# Fitting a helical minibinder to MexAM1_META1p0181

A surface of β-strands lined with leucine, isoleucine and valine offers a binder few charges to pair with, so recognition has to come largely from the fit between nonpolar shapes. That was the problem posed by this site on MexAM1_META1p0181, an uncharacterized protein from Methylorubrum extorquens. All structures and binding effects described here came from computation, not measurement.

Target sequence: EPVQDGQLWINTTLFGSVGDVAYFAEVQPRIGNGISQLDQIILRPAVGWKVNDALVLYQGYAYVEDHGMRDNVRIEDRSFQEINWKIGEFSGVKVSSRTRFEQRWQSAGRDVGFRLRENLRFAMPLPKDWGGVSAVGWTELFVALNDTDWGTRAGFDRVRAFIGLELPIGGKSTVEIGYLNQTARTQASGIELDHILSLNLFVRY

Starting minibinder, 83 residues: MSEEEFKKAAEKVLEKLKEILKKYKDNDPEKLALAFSGVSVAYAAGEDAEKKVEEILKDLDLSEEQKEIVRDFADLFKDILFN

Backbone model:
Amino acid sequence: EPVQDGQLWINTTLFGSVGDVAYFAEVQPRIGNGISQLDQIILRPAVGWKVNDALVLYQGYAYVEDHGMRDNVRIEDRSFQEINWKIGEFSGVKVSSRTRFEQRWQSAGRDVGFRLRENLRFAMPLPKDWGGVSAVGWTELFVALNDTDWGTRAGFDRVRAFIGLELPIGGKSTVEIGYLNQTARTQASGIELDHILSLNLFVRY
Amino acid sequence: MSEEEFKKAAEKVLEKLKEILKKYKDNDPEKLALAFSGVSVAYAAGEDAEKKVEEILKDLDLSEEQKEIVRDFADLFKDILFN
């Protein structure tokens, strides 16, 4: 049987650009154990290049604190390369992809972990009397490419599925809120299933 | 936590979030970013949230209004989860 948890994820991402140089920076605490206790904090800056109106390439870094046990904070550093691709619009539904390749260093071990993740996002603007709100769904699949001495194994790592709404809040900025389900491989129990209330603030300059 | 328990907890958080956001009615993205930062600090600090918030605010170049926004949301969200 999978272990289940309920979580609250609160994310703020700032996006901007100067000419063809793009950037983002984000801060994301994740509250777990039935929305009672800090599970992780993630800080993620990135700098990138606008190849065209549909395609942005990023090189970024993430700092992750894993607070599973109070005395056992693990630190993970990540370098990543990311492709953001606005695939198109089909029958009023905007489709986009985010591909991210990660190199992961974890304080509990010495091996570098390599992970690929692919996010596919669908956004449908709702009728105009909703004030610019869109219905949003997305999925993300994570695949680890190697075993590490700190607990990862090659193969399936986790999958996420989101459904919710994206609301305008000023200028190009939005709030995305909804239900996120995560199914993740664990070292000890095999599978963890997380129910997540996901709150995302996207500040776009 | 069961799916039904999660639903009840999520509804409580959403209700309190709406009350918090009414305080800053203009939906200003910077104010919301400050609010989310305050919640983040409160969760990281746990029972010492007030002390940790003040320690972090001391090192940041924020206006007094901006500091108060962080404090308000940290306090309110702590009341939601630790009360």
């Amino acid at each position: 049987e999978p272990v289940q948890d309920g979580q609250l994820w609160i994310n703020t991402t700032l996006f901007g650009s100067v000419g063809d140089v793009a950037y983002f920076a984000e801060v994301q605490p994740r509250i777990g154990n039935g929305i009672s206790q800090l599970d992780q904090i993630i800080l993620r800056p990135a700098v990138g290049w606008k190849v065209n109106d549909a395609l942005v390439l990023y090189q970024g870094y993430a700092y992750v604190e894993d607070h599973g046990m109070r005395d056992n904070v693990r630190i993970e550093d990540r370098s990543f390369q990311e492709i953001n691709w606005k695939i198109g619009e089909f029958s009023g539904v905007k489709v986009s992809s985010r591909t991210r390749f990660e190199q992961r260093w974890q304080s509990a071990g010495r091996d570098v972990g390599f992970r690929l993740r692919e996010n596919l996002r669908f956004a449908m603007p709702l009728p105009k009397d909703w004030g610019g709100v869109s219905a949003v769904g997305w999925t993300e699949l994570f695949v680890a490419l190697n075993d590490t001495d700190w607990g990862t194994r090659a193969g399936f790592d986790r999958v996420r599925a989101f459904i919710g709404l994206e609301l305008p809040i000023g200028g190009k900025s939005t709030v995305e809120i909804g239900y996120l389900n995560q199914t993740a491989r664990t070292q000890a129990s095999g599978i963890e299933l997380d129910h997540i209330l996901s709150l995302n603030l996207f500040v776009r300059y | 936590m069961s799916e039904e328990e999660f639903k009840k907890a999520a509804e409580k958080v959403l209700e309190k979030l709406k009350e918090i956001l009414k305080k800053y009615k203009d939906n200003d993205p910077e104010k919301l970013a400050l609010a989310f930062s305050g919640v983040s600090v409160a969760y990281a600090a746990g029972e010492d949230a007030e002390k940790k918030v003040e320690e972090i605010l001391k090192d940041l170049d924020l206006s007094e209004e901006q500091k108060e926004i962080v404090r308000d949301f940290a306090d309110l969200f702590k009341d939601i989860l630790f009360n």

The binder met the target mainly through helices 1, 2 and 4. Each mutant was made from, and compared with, the best design at that point, called the parent sequence. Changes were carried forward only where stated.

## 1. M1H and Y43S

Binder M1, at the N-terminus, lay against target G34, while Y43 in helix 2 rested on target I31. Judged against the parent sequence, this mutant's predicted hold was looser. It could not be placed on the target with confidence. Removing the ring from I31 may have cost nonpolar packing, but the effects of the two changes could not be separated.

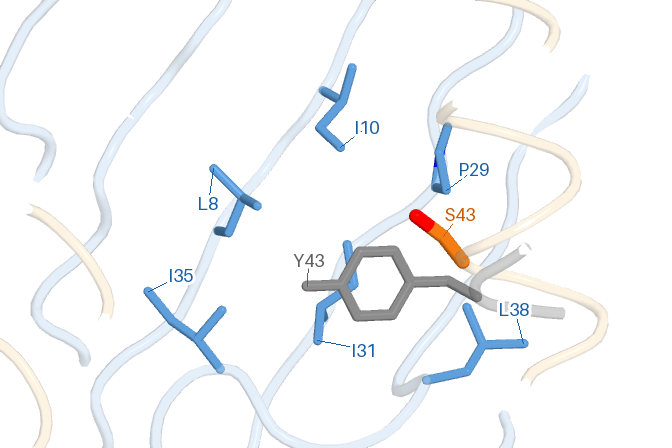
Y43S near target L8, I10, P29, I31, I35 and L38, with the old side chain in gray, the new one in orange and target residues in blue. Only one of the repeated predictions is pictured each time, with dashes for its possible hydrogen bonds; the text goes by what most predictions agree on, which may be fewer bonds.

## 2. F82K

F82, at the end of binder helix 4, only grazed target S36. The predicted outcome for F82K was essentially no change in affinity. The lysine found no lasting partner, and some contacts shifted along helix 1. This position probably lay too near the rim for a charge to matter.

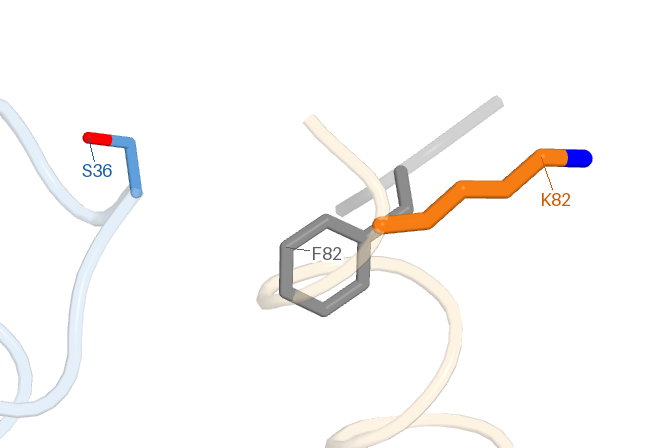
F82K beside target S36.

## 3. F6H and A9V

In binder helix 1, F6 sat among target G6, I35, Y179, H195, I196 and L197, whereas A9 just brushed target I35. In this mutant, the modelled hold was much weaker. No reliable pose emerged. A smaller, more polar histidine would plausibly fill the space around F6 poorly, although crowding by valine could also have contributed.

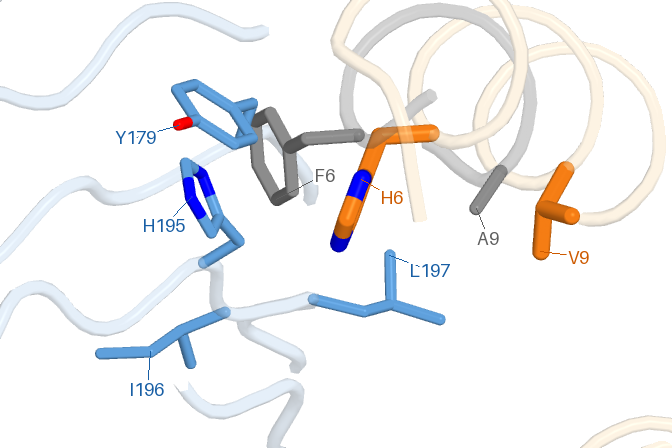
F6H and A9V with target Y179, H195, I196 and L197, the old binder laid onto the new pose.

## 4. Y24F and I80V

Neither Y24 in binder helix 1 nor I80 in helix 4 had touched the target consistently. Following these changes, the binder was predicted to bind far more strongly, and the mutant became the parent sequence.

F24 now lay against target I169 and L201, and V80 against target I31 and I35. Binder L21, E30 and S37 gained contacts with target V175, Y205 and V27, respectively, while a few others lapsed. Shedding a hydroxyl and a methyl group may have let both helices settle onto nonpolar patches, though this mutant alone could not divide the credit.

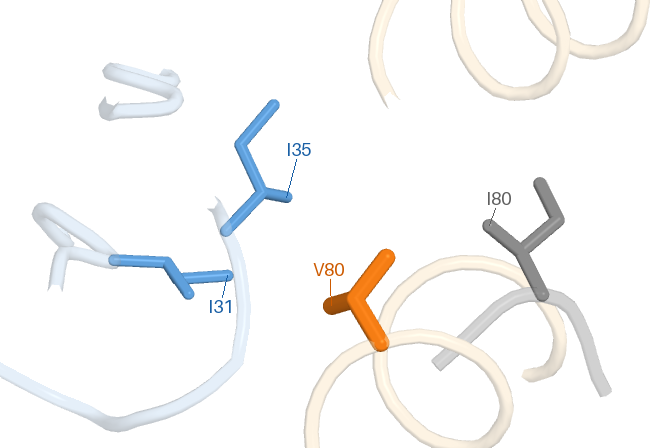
I80V with target I31 and I35, the old binder laid onto the new pose.

## 5. L81I

Binder L81, in helix 4, contacted target I31, Q37 and L38. With L81I, predicted engagement faded sharply. The isoleucine kept I31 but otherwise faced target L8 and I35, while binder F77 lost target P29 and I31, and binder V80 also lost I31. Moving the side-chain branch nearer the backbone probably disturbed how these particular neighbors fitted together.

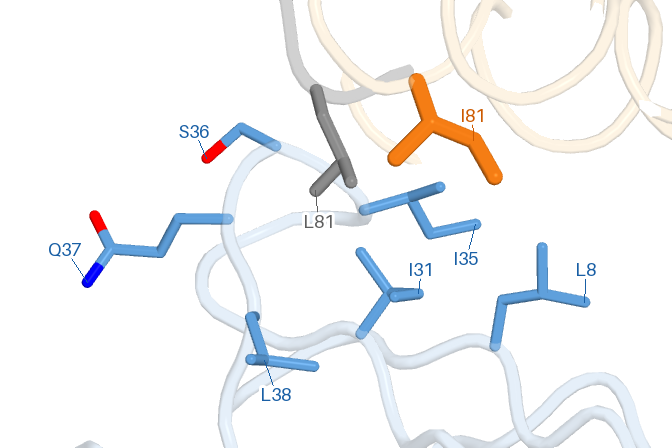
L81I among target L8, I31, I35, S36, Q37 and L38.

## 6. N27Q

Binder N27, in the loop between helices 1 and 2, had no persistent target contact. Compared with the parent sequence, the mutant's computed hold was firmer, and N27Q was carried forward. The longer glutamine just reached target I169, a touch too light to explain the gain.

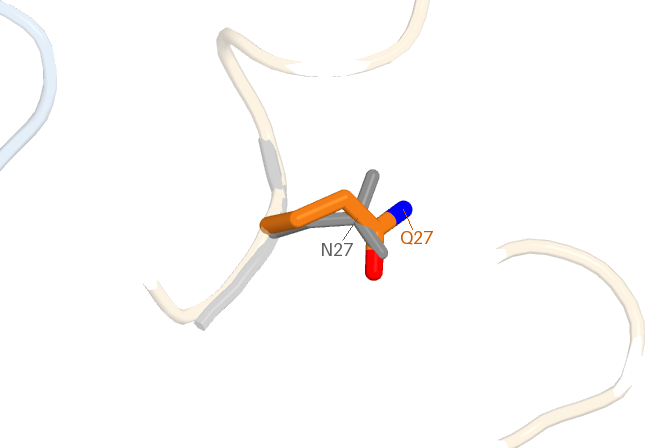
N27Q, with no target residue near enough to be drawn.

## 7. F82K

In the updated parent sequence, binder F82 had no regular partner on the target. The prediction for F82K was about the same affinity. K82 formed a backbone-to-backbone hydrogen bond with target S36. At an exposed edge, such a bond may do little more than replace one to water.

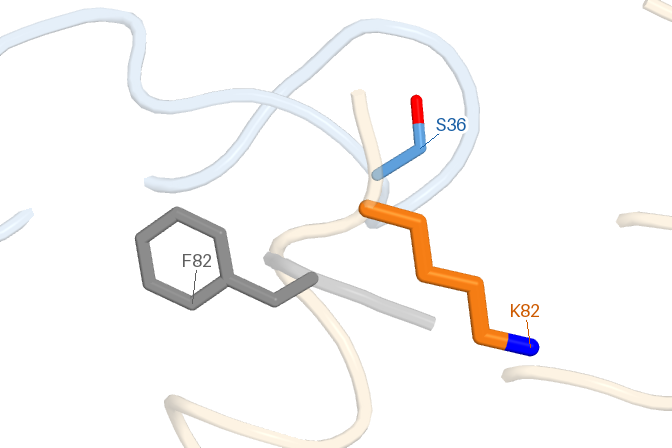
F82K next to target S36.

## 8. L81I and F82K

Binder L81 rested on target I31 and Q37, and its neighbor F82 made no sustained contact. In the double mutant, the predicted hold was essentially unchanged. I81 kept only I31, while K82 leaned on target S36 and hydrogen-bonded to it through the backbone. The earlier penalty of L81I did not appear, perhaps offset by K82 or by the Q27 now present in the binder.

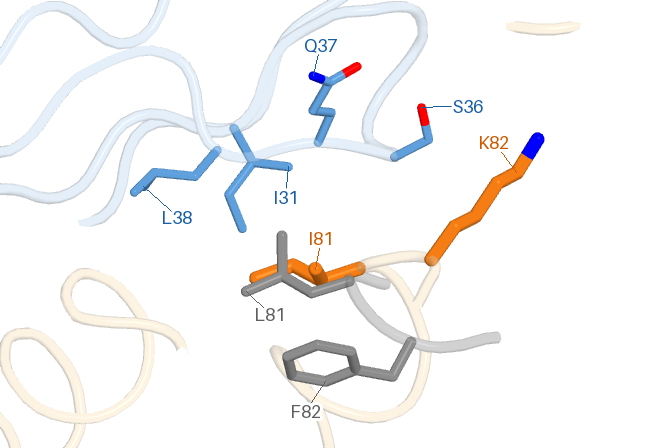
L81I and F82K with target I31, S36, Q37 and L38.

## 9. F77L and F82K

In binder helix 4, F77 covered target I10, P29 and I31, while F82 had no settled contact. After both changes, the binder was expected to bind about as strongly as before. L77 only skimmed I10 and I31, and K82 again made its backbone bond with target S36. The ring at position 77 thus seemed dispensable in this setting.

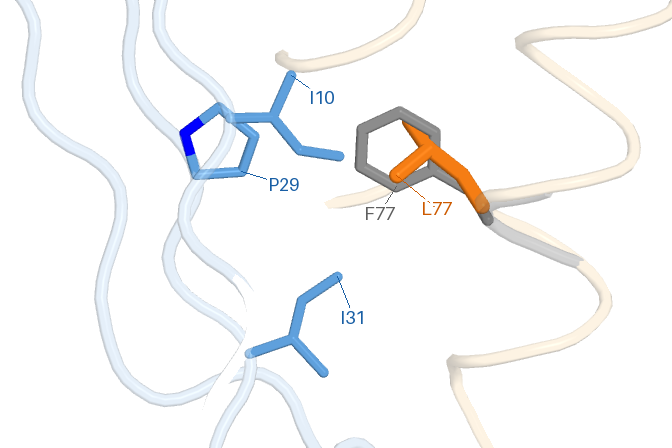
F77L opposite target I10, P29 and I31.

## 10. E47K and L81I

E47 sat in a binder loop without a stable target contact, and binder L81 touched target I31 and Q37. This mutant's modelled engagement fell away steeply. Its placement was too uncertain to read contacts from. The loss resembled that of L81I alone and may have shared its cause, although the charge reversal could have added to it.

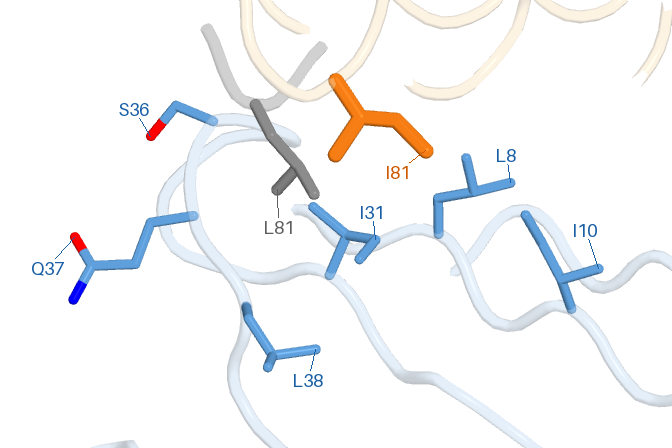
L81I with target L8, I10, I31, S36, Q37 and L38.

## 11. E47K and F77L

The same loop charge reversal was paired with a change at binder F77, whose ring met target I10, P29 and I31. Relative to the parent sequence, the predicted hold was looser. K47 did not engage the target and L77 only brushed I10 and I31, though binder E30 gained a hydrogen bond to target Y205. Similarly thin packing had been tolerated in mutant 9, so the contacts left this loss unexplained.

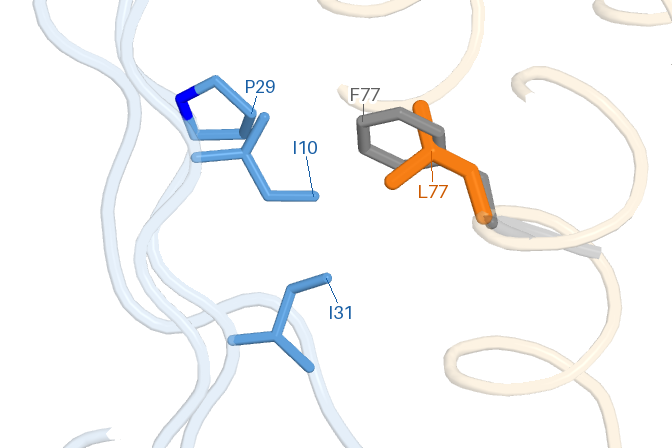
F77L near target I10, P29 and I31.

## 12. L14M

Binder L14, midway along helix 1, lay on target I177 and L197. The predicted outcome for L14M was a large loss of affinity. The binder adopted a different pose, with M14 against target L165. A branched leucine may have held the helix in register in a way that the longer, more flexible methionine could not.

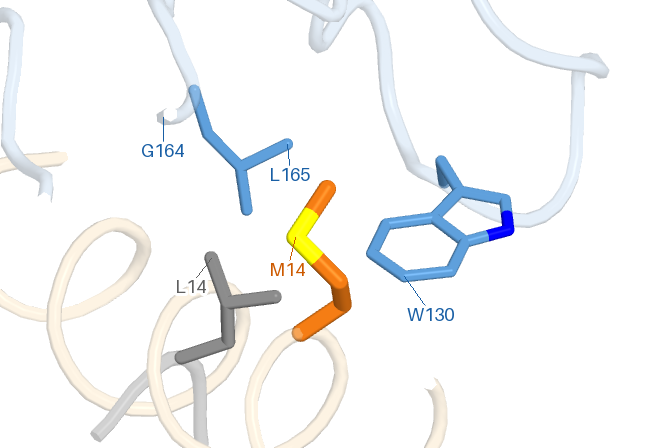
L14M with target W130, G164 and L165, the old binder laid onto the new pose.

## 13. E47K and F82K

Neither binder E47 nor F82 was in steady contact with the target. With lysine at both positions, the computed hold was about the same. K47 again found no partner, and K82 grazed target S36. Both charges could probably stay in water, and E47K was evidently not costly in every combination.

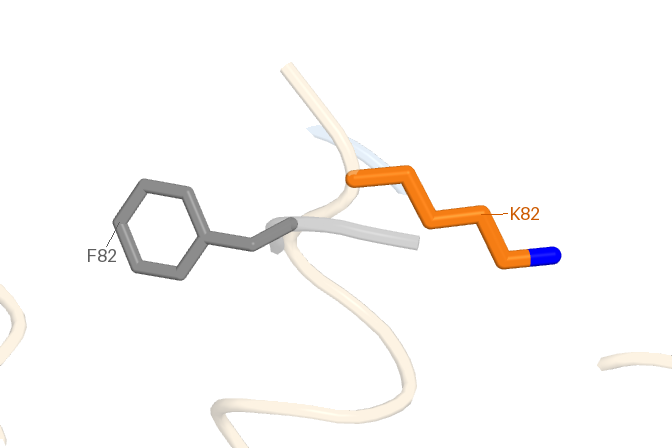
F82K, with no target residue within drawing distance.

## 14. F24Y

Binder F24 nestled against target I169 and L201, and this change restored the starting tyrosine. Following F24Y, the binder was predicted to bind much more weakly. Y24 kept neither contact, the pose shifted, and binder V13, L14 and L17 lost target L8, L197 and L199, respectively.

This reversal isolated the effect of one hydroxyl. Burying it between aliphatic side chains would strip away its water without supplying a hydrogen-bond partner, which likely explained why helix 1 moved.

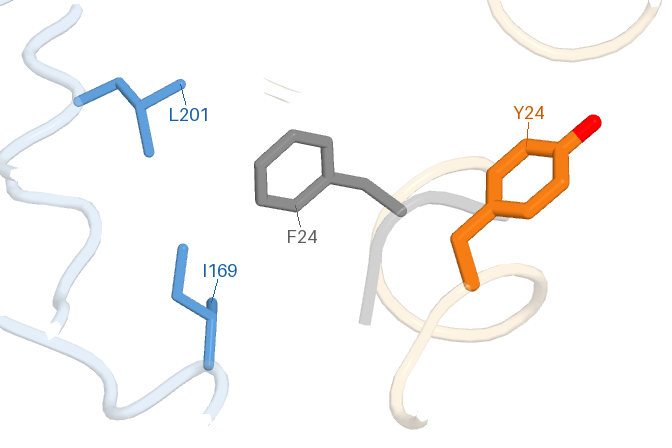
F24Y beside target I169 and L201.

## 15. S37L

Binder S37, in helix 2, touched target V27. With S37L, predicted engagement stayed roughly steady. Leucine spread across target T12, L14 and V27, but binder F24 lost target I169 and L201. New packing in one place may have been cancelled by losses in another.

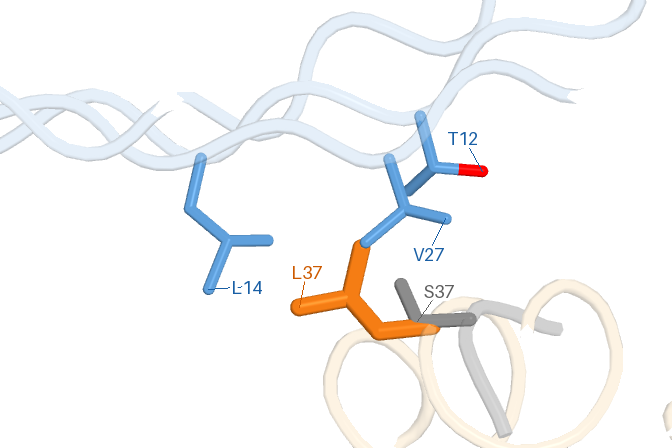
S37L with target T12, L14 and V27.

## 16. A44Y

Farther along helix 2, binder A44 sat against target I41. Set beside the parent sequence, the A44Y mutant had a looser predicted hold. Tyrosine nevertheless reached target L38, Q40, I41, E65 and H67, hydrogen-bonding to the last two, while binder L81 lost target I31. The ring may have crowded helix 4, or its polar bonds may not have repaid the cost of displacing water.

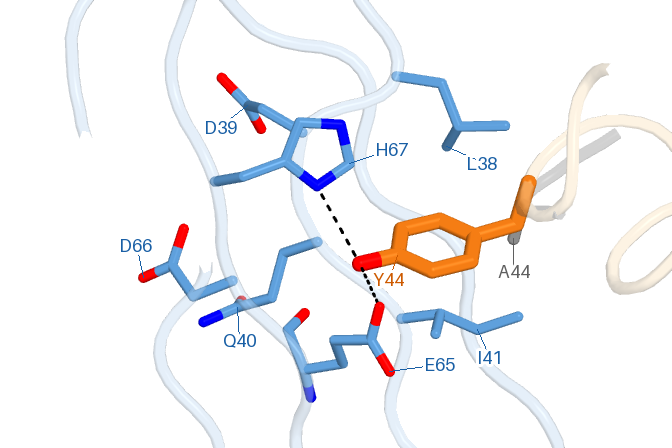
A44Y among target L38, D39, Q40, I41, E65, D66 and H67.

## 17. S2K and V13Y

Binder S2, near the N-terminus, lacked a consistent partner, while V13 in helix 1 fitted against target L8 and L197. The prediction for this pair was a large drop in affinity. No dependable pose was found. Tyrosine was plausibly too bulky for the valine's place, though a contribution from S2K could not be excluded.

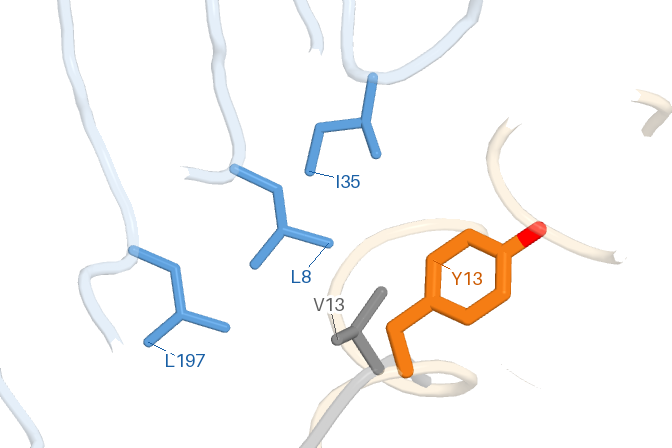
V13Y with target L8, I35 and L197.

## 18. F6Y and S40Y

Binder F6 contacted target G6, I35, H195 and I196, and S40 in helix 2 touched target P29. In the mutant with both tyrosines, the modelled hold was weaker.

Y6 lay on target G6, G34 and I35 and hydrogen-bonded to the backbone of target Q7, H195 and L197. Y40 covered target I10, T12, V27 and P29, bonding to T12, while binder F73 and F77 lost target I10 and I31, respectively. Either burying a hydroxyl at position 6 or crowding helix 4 from position 40 could have outweighed the new bonds.

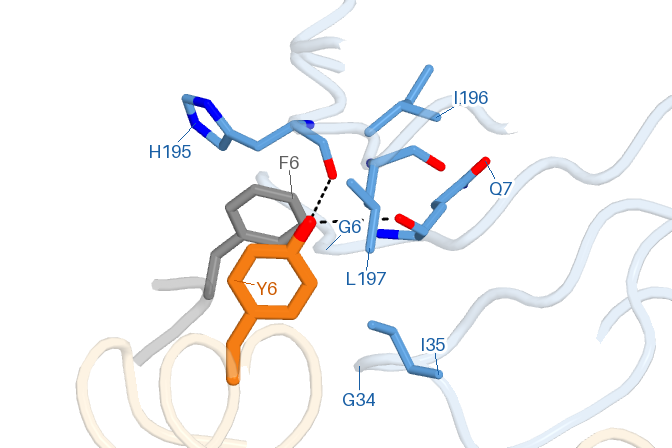
F6Y among target G6, Q7, G34, I35, H195, I196 and L197.

## 19. F77L and L81I

Binder F77 and L81, a helical turn apart, shared target I31. F77 also touched target I10 and P29, and L81 target Q37. Following the two changes, the binder was predicted to bind more strongly, and both were kept.

L77 lightly touched I10 and I31, and I81 settled on target L38. Binder V80 gained packing against target L8 and a backbone-to-backbone hydrogen bond with target Q37. Neither change had produced a gain without the other, suggesting that a smaller residue at 77 gave helix 4 room to seat the β-branched isoleucine.

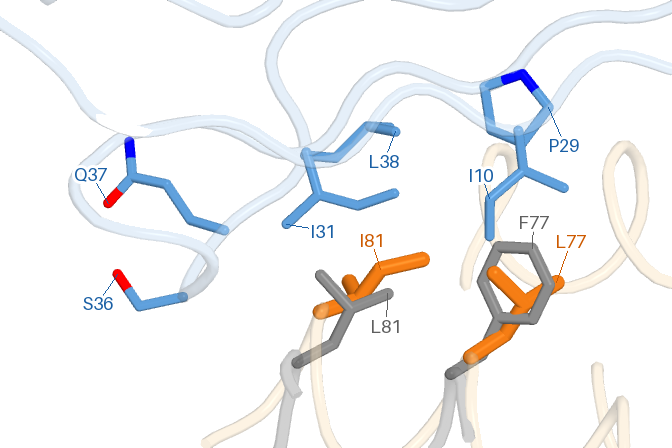
L81I and F77L with target I10, P29, I31, S36, Q37 and L38.

## The resulting design

Mutant 19 was the best design overall, carrying Y24F, N27Q, F77L, I80V and L81I. Its interface was modelled with confidence, and its predicted binding was far better than that of the starting design.

Final sequence: MSEEEFKKAAEKVLEKLKEILKKFKDQDPEKLALAFSGVSVAYAAGEDAEKKVEEILKDLDLSEEQKEIVRDFADLLKDVIFN

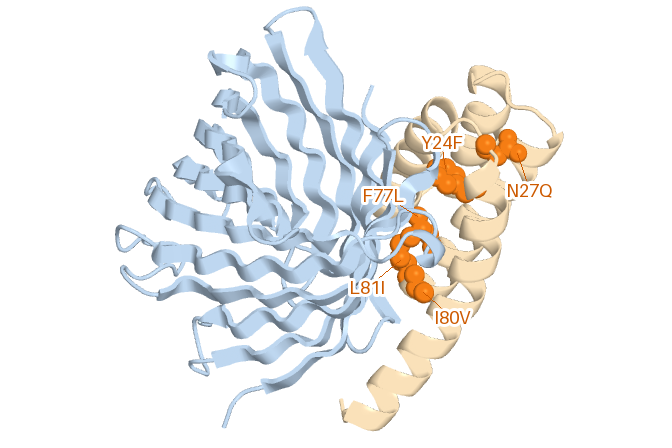
The whole final complex, with the target in pale blue, the binder in pale orange and side chains that differ from the start as orange spheres.

## What this target wanted from a binder

The predictions favored a closely fitted nonpolar stripe along binder helix 1. The clearest preferences were for phenylalanine over tyrosine at 24, against target I169 and L201, and leucine over methionine at 14, against target L197. Phenylalanine at 6 and a compact valine at 13 also appeared preferred, though both were changed only in double mutants. Binder L17 and L21, never varied, completed the stripe on target L199 and V175.

On helix 4, the predictions favored aliphatic L77, V80 and I81 as a set, facing target L8, I31, I35 and L38. Isoleucine at 81 was neutral or very costly while F77 remained. At the margins, glutamine was preferred to asparagine at binder position 27, and position 82 accepted phenylalanine or lysine.

On helix 2, small residues at 37, 40 and 44 sufficed, and no mutant that enlarged them improved predicted binding. Overall, the models argued against putting polar groups into the nonpolar stripe, adding bulk merely to gain contacts or hydrogen bonds, and choosing neighboring side chains independently of one another.